Biochemist: The target is NAD(P)H-dependent oxidoreductase subunit E from a Dehalococcoidia bacterium: MSRFVAWSLDAALPIVERWKDVEGGLLPMSVEIQSTFGYIDTEVIQPVADALNLSRAEVVGFVDFYHDFRKTPPAAHQLRICLAEACQASGGNDLSQHLSQTLGALPGERSADGEIDVDAVYCLGNCGLSPAVMLDGKTYGRMTAARADSLLEGIRG

The starting design is a 90-residue minibinder: GFFKFPKNEKEFKKHIKILTRILKKYGYSKELISYVVRILKLVFKYGSEYFEENNYNHYFEGFSRILIKYEGHSEELLKKIKKIRKELEQ

Co-folded model of the target and the binder:
């Protein structure tokens, strides 16, 4: 059973109306849309732009600025691999290659079984955790291929 | 430092001047720089009130995501982003 409301523009427009006149409303508007539907569907971009007197490019750029926002329906799990310089120096490239091979998905893709969205992050700001991944919002540091396999087996089983 | 989210408009304007100078140094067009600045203005206007605890840690990543989206992901771009990051930390 999905933890999100099925996307429809009709269900999203009241959220836009609620926030459009609130000072600083674009961000809470975006947050509520994502928490409700699991992602920010392209259909809502023009209505948001119109409501706030912004261009589509500005709304898209704002949403793109925050890595937490999704533009496609989410899979059951979200895996993010740190590709920051410190993580790459600590064997992060080998970890990323292992995960991509195991999942059948490069960063930006969905795993072959359809259960995991794979993505990359470039700035965690904490070299002490290298190499790191984030699974469903939780950060796991000092990852090895073996630890990653165990982590993934836990969500598949 | 520059990665700290600006607390007021005066600090924000200072950050924008520094970023604009650096992006121009690295050969970015006026059009792209203007777009990045426009997005940062929206982030400053809309973003500081709700993500303040984490906004500093996301500030450079968000900027970098805009560049990656615009230019496409490549090793050349990642090297350029690393150099830009180092200059901003000075």
């Amino acid at each position: 059973m999905s933890r999100f409301v099925a996307w429809s523009l009709d269900a999203a427009l009241p959220i836009v109306e609620r926030w459009k006149d609130v000072e600083g409303g674009l961000l809470p508007m975006s947050v509520e849309i994502q928490s409700t539907f699991g992602y920010i569907d392209t259909e809502v971009i023009q209505p948001v732009a119109d409501a706030l007197n912004l261009s589509r490019a500005e709304v898209v750029g704002f949403v793109d600025f925050y890595h937490d926002f999704r533009k496609t329906p989410p899979a059951a799990h979200q895996l993010r691999i740190c590709l920051a310089e410190a993580c790459q120096a600590s064997g992060g490239n080998d970890l990323s290659q292992h995960l991509s091979q195991t999942l059948g998905a490069l960063p930006g893709e969905r795993s072959a079984d359809g259960e995991i969205d794979v993505d990359a992050v470039y700035c965690l700001g904490n070299c002490g955790l290298s190499p790191a991944v984030m699974l469903d919002g939780k950060t796991y540091g000092r990852m090895t291929a073996a630890r990653a396999d165990s982590l993934l087996e836990g969500i598949r089983g | 430092g520059f990665f700290k989210f600006p607390k007021n408009e005066k600090e924000f304007k200072k950050h924008i001047k520094i970023l604009t100078r650096i992006l121009k140094k690295y050969g970015y067009s006026k059009e792209l720089i203007s777009y990045v600045v426009r997005i940062l203005k929206l982030v400053f206007k809309y973003g500081s009130e709700y993500f303040e605890e984490n906004n500093y840690n996301h500030y450079f990543e968000g900027f970098s995501r805009i560049l990656i989206k615009y230019e496409g992901h490549s090793e050349e771009l990642l090297k350029k982003i690393k150099k830009i990051r180092k200059e901003l930390e000075q």

Where do they meet?

Structural biologist: Binder helix 2 lies across a largely hydrophobic patch formed by target L26, L54, F62, F65 and Y66, beside the acidic target E58. The following loop reaches target L27, helix 3 meets target D64 and H67, and helix 4 touches target E85 and Y122. Structures and outcomes alike are computed, not measured, with each mutation's effect inferred from the modelled interface.

Biochemist: Each step mutates the best design so far, the template. What do F51L and R65F do together?

Structural biologist: Predicted binding is greatly reduced. In the template, binder loop residue F51 rests against target L27 and Y66, while R65, on binder helix 3, touches target H67 and hydrogen-bonds to the backbone of target D64. Phenylalanine cannot make that bond, but the variant has no reliable pose, and neither mutation can be blamed alone.

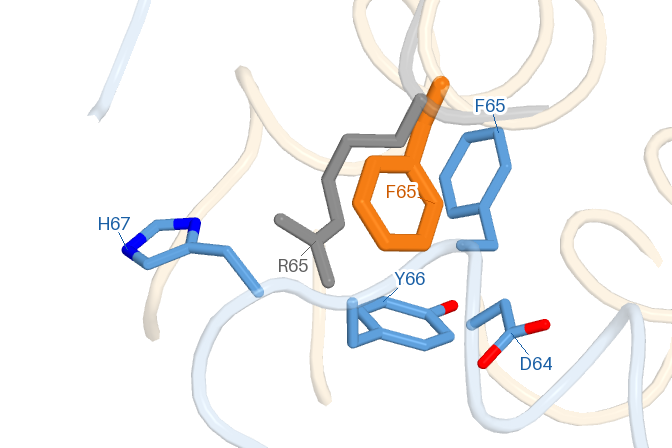
R65F overlaid on the template's pose near target D64, F65, Y66 and H67, with the old side chain gray, the new one orange and target residues blue. Dashes in these pictures mark polar contacts in a single prediction; the text counts only contacts that most of the models share.

Biochemist: What about Y50M, in the binder's loop?

Structural biologist: Predicted binding is essentially unchanged, so the template stays. Methionine keeps tyrosine's contact with target L27 and adds target P28. Elsewhere, binder E61 gains target C123 and binder L42 loses target F62. The aromatic ring seems dispensable here.

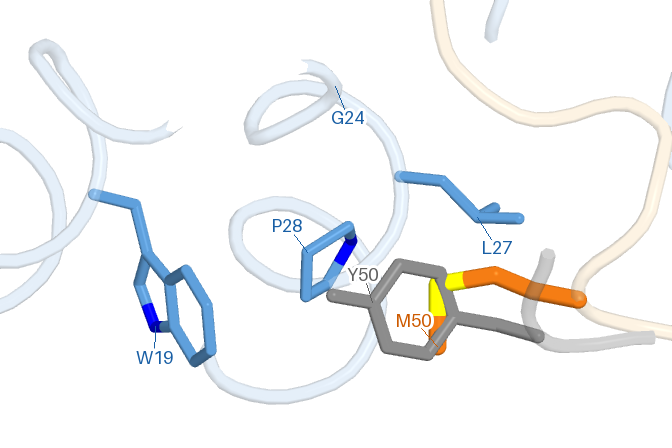
Y50M beside target W19, G24, L27 and P28.

Biochemist: And L42D with K45F, on helix 2?

Structural biologist: The pair ranks far lower. Binder L42 nestles among target L54, E58 and F62, whereas binder K45 only grazes target G24. The variant cannot be placed with confidence. A carboxylate among hydrophobic residues and beside a glutamate is a likely cost, though K45F may contribute.

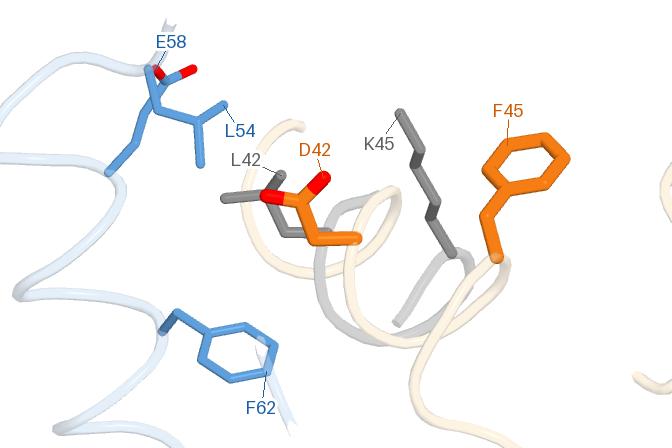
L42D and K45F overlaid on the template's pose, with target L54, E58 and F62.

Biochemist: How does R65H fare?

Structural biologist: It is predicted to be harmless, but is not carried forward. Histidine still leans on target H67, and its hydrogen bond goes to the backbone of target F65 instead of D64. Another polar donor can apparently stand in for arginine in this template.

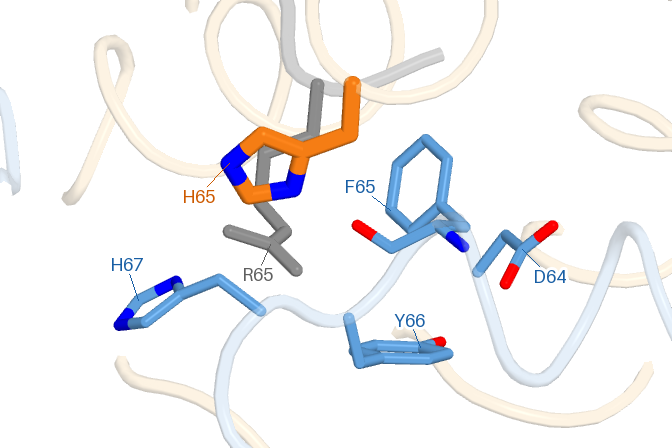
R65H with target D64, F65, Y66 and H67.

Biochemist: What does E49I do?

Structural biologist: It ranks about level with the template, which stays. Neither glutamate nor isoleucine holds a steady contact with the target from this loop position, which probably explains why losing the charge matters so little.

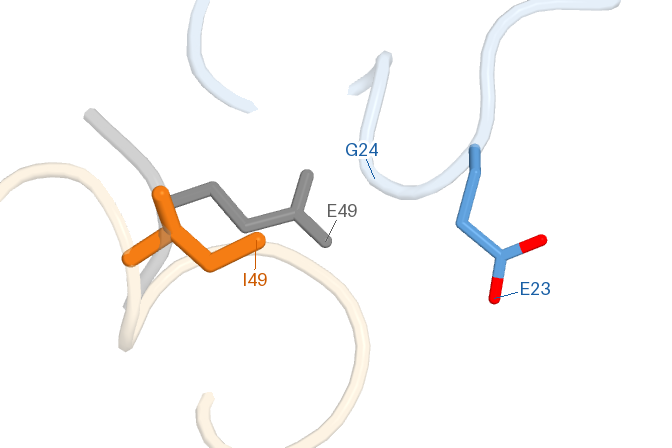
E49I with target E23 and G24.

Biochemist: What happens with L42A and K69E?

Structural biologist: This variant is a far poorer predicted binder, with no dependable pose. K69, on binder helix 3, sits near target K71, so reversing its charge could in principle relieve repulsion. Alanine, however, is too short to fill leucine's place against target L54, E58 and F62. That loss may dominate, but the step does not separate the two.

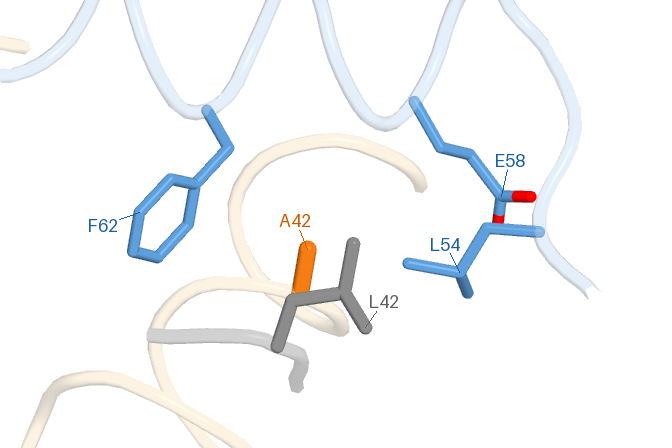
L42A with target L54, E58 and F62.

Biochemist: And two lysines, Y50K and R65K?

Structural biologist: Together they leave predicted binding about the same, and neither is kept. Binder K50 trades target L27 for contact with target Y66 and a salt bridge to target D68. Binder K65 retains the bond to the target D64 backbone but lets go of target H67, and binder L42 loses target F62. Gains and losses may cancel.

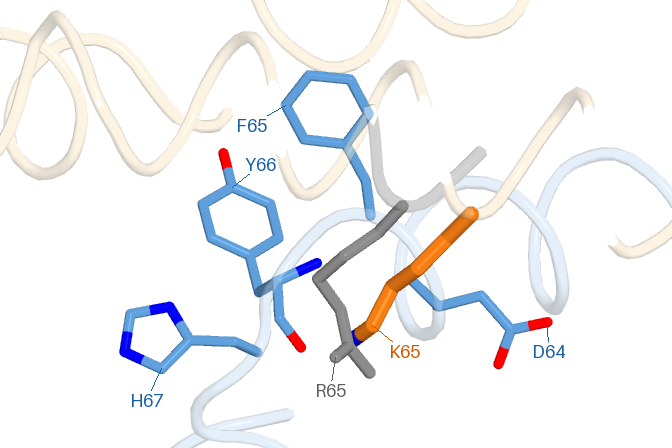
R65K with target D64, F65, Y66 and H67.

Biochemist: How about V43W with I66L?

Structural biologist: They underperform badly in silico. In the template, binder V43 fits against target F62, F65 and Y66, and binder I66 against target G61, D64 and F65. No trustworthy pose emerges for the variant. Tryptophan may be too bulky for that aromatic cluster, or leucine's different branching may fit poorly.

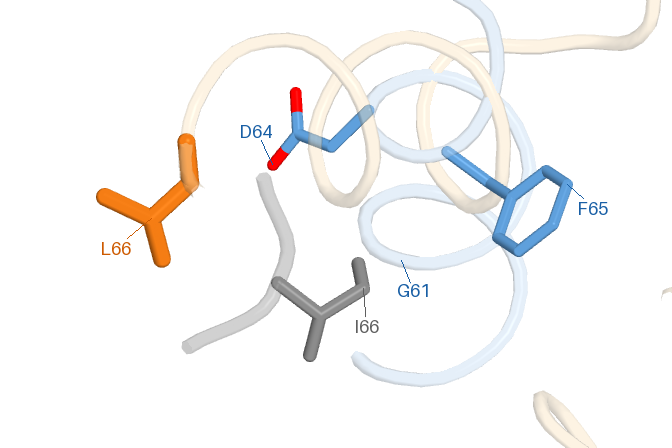
I66L overlaid on the template's pose, with target G61, D64 and F65.

Biochemist: What does R38V do on its own?

Structural biologist: It is predicted to be very harmful. R38, on binder helix 2, lies along target E58 and forms a salt bridge with it. Valine has neither the reach nor the charge, which plausibly explains why the binder finds no convincing position.

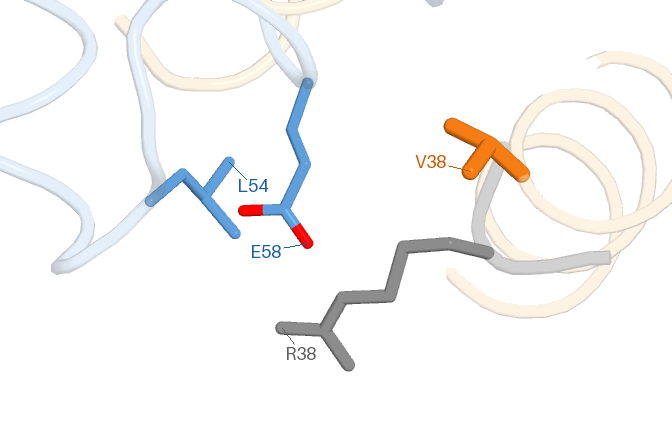
R38V overlaid on the template's pose, with target L54 and E58.

Biochemist: And R38I?

Structural biologist: It also ranks far lower, again without a reliable pose. Isoleucine offers more hydrocarbon than valine but still cannot pair with target E58, suggesting that modest hydrophobic bulk is no substitute for the salt bridge.

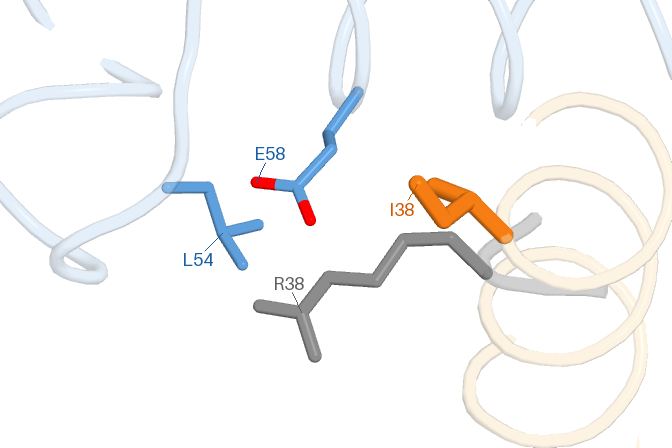
R38I overlaid on the template's pose, with target L54 and E58.

Biochemist: What about I39S, one position along?

Structural biologist: Predicted binding drops sharply. Binder I39 covers target E58, G61 and F65, where the glycine leaves room for a side chain from the opposing helix. The variant's contacts are uncertain, but small, polar serine probably leaves that space unfilled.

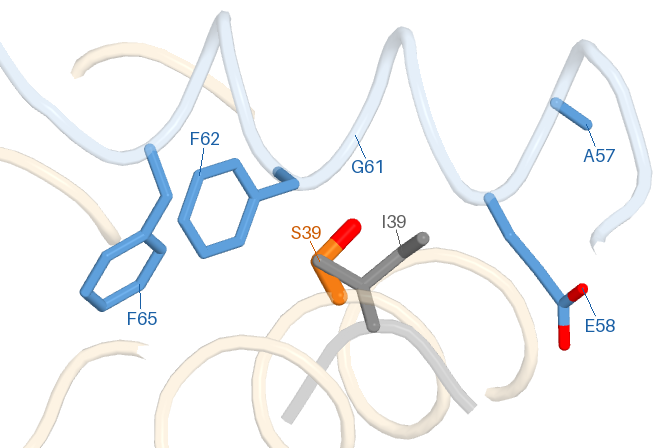
I39S with target A57, E58, G61, F62 and F65.

Biochemist: What happens with Y46N?

Structural biologist: It outperforms the starting design in silico and becomes the template. At the end of binder helix 2, asparagine keeps tyrosine's contacts with target G24, L26 and F62 and adds a hydrogen bond to the backbone of target L26. The short amide appears to put a polar group where the main chain can use it.

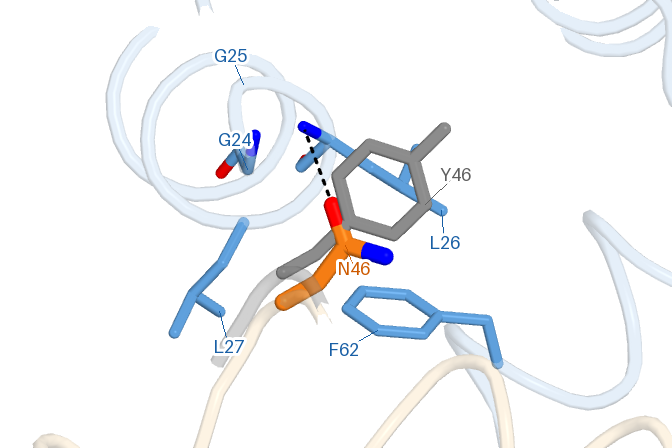
Y46N with target G24, G25, L26, L27 and F62.

Biochemist: On that template, what do G47H and Y50I do?

Structural biologist: Predicted binding is improved, and both join N46 in the template. Binder G47 only brushes target L27 and Y66, whereas histidine settles against both and hydrogen-bonds to that tyrosine. Binder Y50, which by now touches target L27 and Y66 and bonds to target D68, gives way to an isoleucine against target F65. Binder V43 loses target Y66, and binder F51 loses target F65. The loop seems to fit the aromatic patch better overall, though neither mutation can take sole credit.

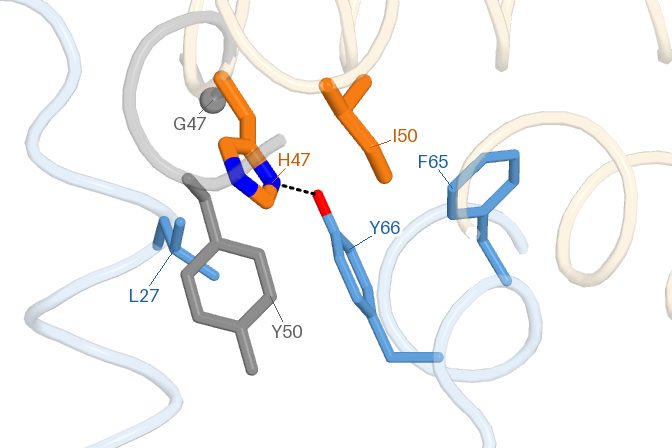
G47H and Y50I with target L27, F65 and Y66, the old binder overlaid on the new pose.

Biochemist: How does R65K fare alone in this setting?

Structural biologist: It ranks lower, so arginine stays. Lysine keeps the bond to the target D64 backbone but gives up arginine's contacts with target Y66 and H67. Binder H47 no longer rests on target L27 and Y66, and binder Y35 loses its bond to the target G61 backbone, although binder V43 and F51 pick up target Y66. Since lysine is tolerated earlier alongside Y50K, its cost may depend on the neighbouring loop.

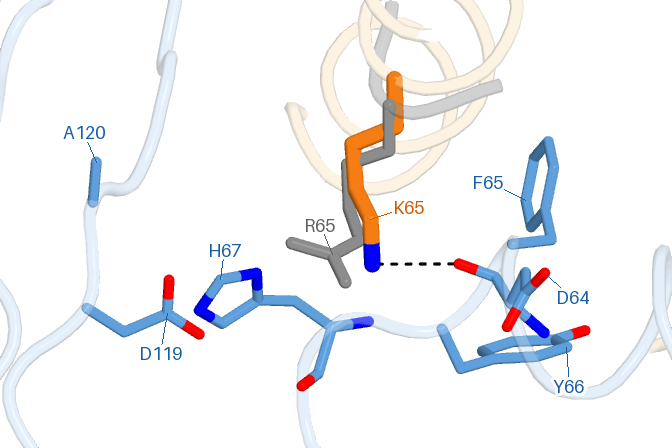
R65K with target D64, F65, Y66, H67, D119 and A120.

Biochemist: And I50N together with R65K?

Structural biologist: That is a poorer predicted binder than the template. Binder N50 has no steady partner where isoleucine meets target F65. Binder K65 bonds to the backbones of target D64 and Y66 but lacks arginine's packing. Binder I39 loses target F65, and binder H47 loses target L27 and its bond to target Y66. New contacts from binder V43 and F51 apparently do not compensate.

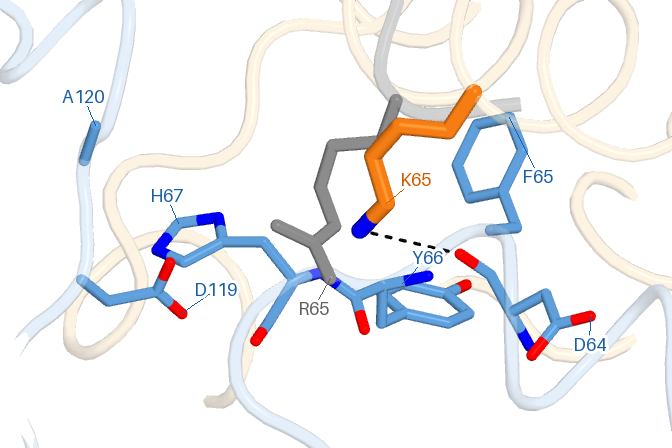
R65K beside target D64, F65, Y66, H67, D119 and A120.

Biochemist: What does R38E do?

Structural biologist: It underperforms by a wide margin in silico. Here binder R38 hydrogen-bonds to target S55 as well as pairing with target E58. Glutamate instead puts two negative charges together, the pose shifts, and binder H47 loses target L27 and Y66. With the valine and isoleucine results, this points to a need for a long, positive side chain.

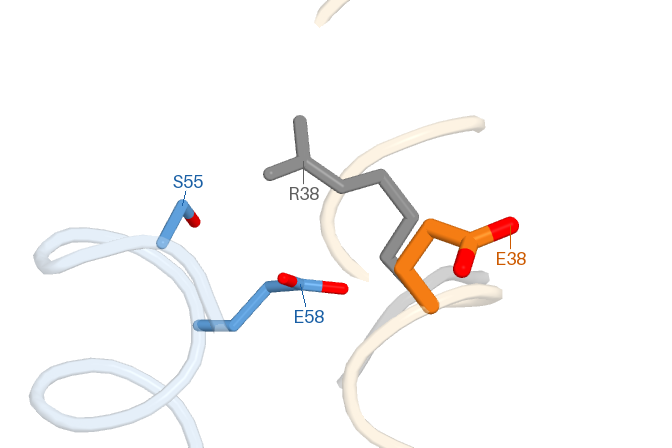
R38E with target S55 and E58.

Biochemist: And N46Y, restoring the tyrosine?

Structural biologist: The reversal is predicted to be strongly harmful. Tyrosine still touches target G24, L26 and F62, but the bond to the target L26 backbone disappears and the binder shifts. Binder R38, I39 and H47 lose their packing against target E58, F65 and L27 respectively, while binder F5, V43 and F51 gain contacts. The compact asparagine probably helps hold the helix and loop in register.

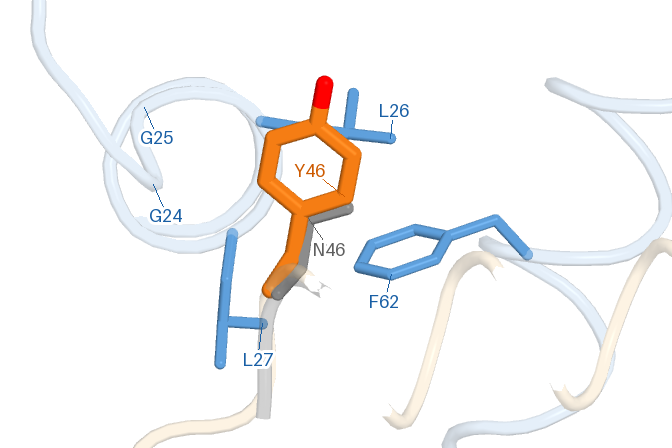
N46Y with target G24, G25, L26, L27 and F62.

Biochemist: Which design ranks highest overall?

Structural biologist: The one carrying Y46N, G47H and Y50I, a far better predicted binder than the start: GFFKFPKNEKEFKKHIKILTRILKKYGYSKELISYVVRILKLVFKNHSEIFEENNYNHYFEGFSRILIKYEGHSEELLKKIKKIRKELEQ

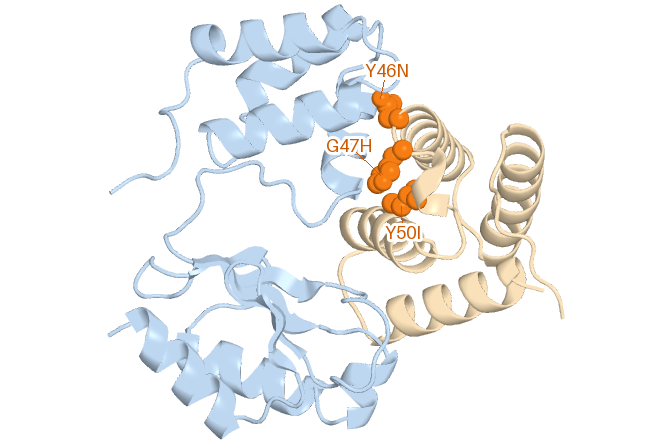
The whole final complex, with the target pale blue, the binder pale orange and the side chains changed by Y46N, G47H and Y50I as orange spheres.

Biochemist: So what does this target want from a binder?

Structural biologist: The predictions favor an interface built on binder helix 2, with arginine at 38 facing target E58 and hydrophobic side chains at 39, 42 and 43 covering the patch around target F62 and F65. Single mutations support binder R38 and I39, while the evidence for L42 and V43 comes only from pairs.

They also favor asparagine at binder 46, bonding to the target L26 backbone, and histidine at 47 together with isoleucine at 50, against target L27, Y66 and F65. With that loop, arginine suits binder 65 better than lysine, reaching the target D64 backbone while lying against target Y66 and H67.

On the binder, they argue against an acidic or branched hydrophobic residue at 38, serine at 39 and tyrosine at 46. Less certainly, they disfavor a small or acidic residue at 42 and the pairings of V43W with I66L and F51L with R65F.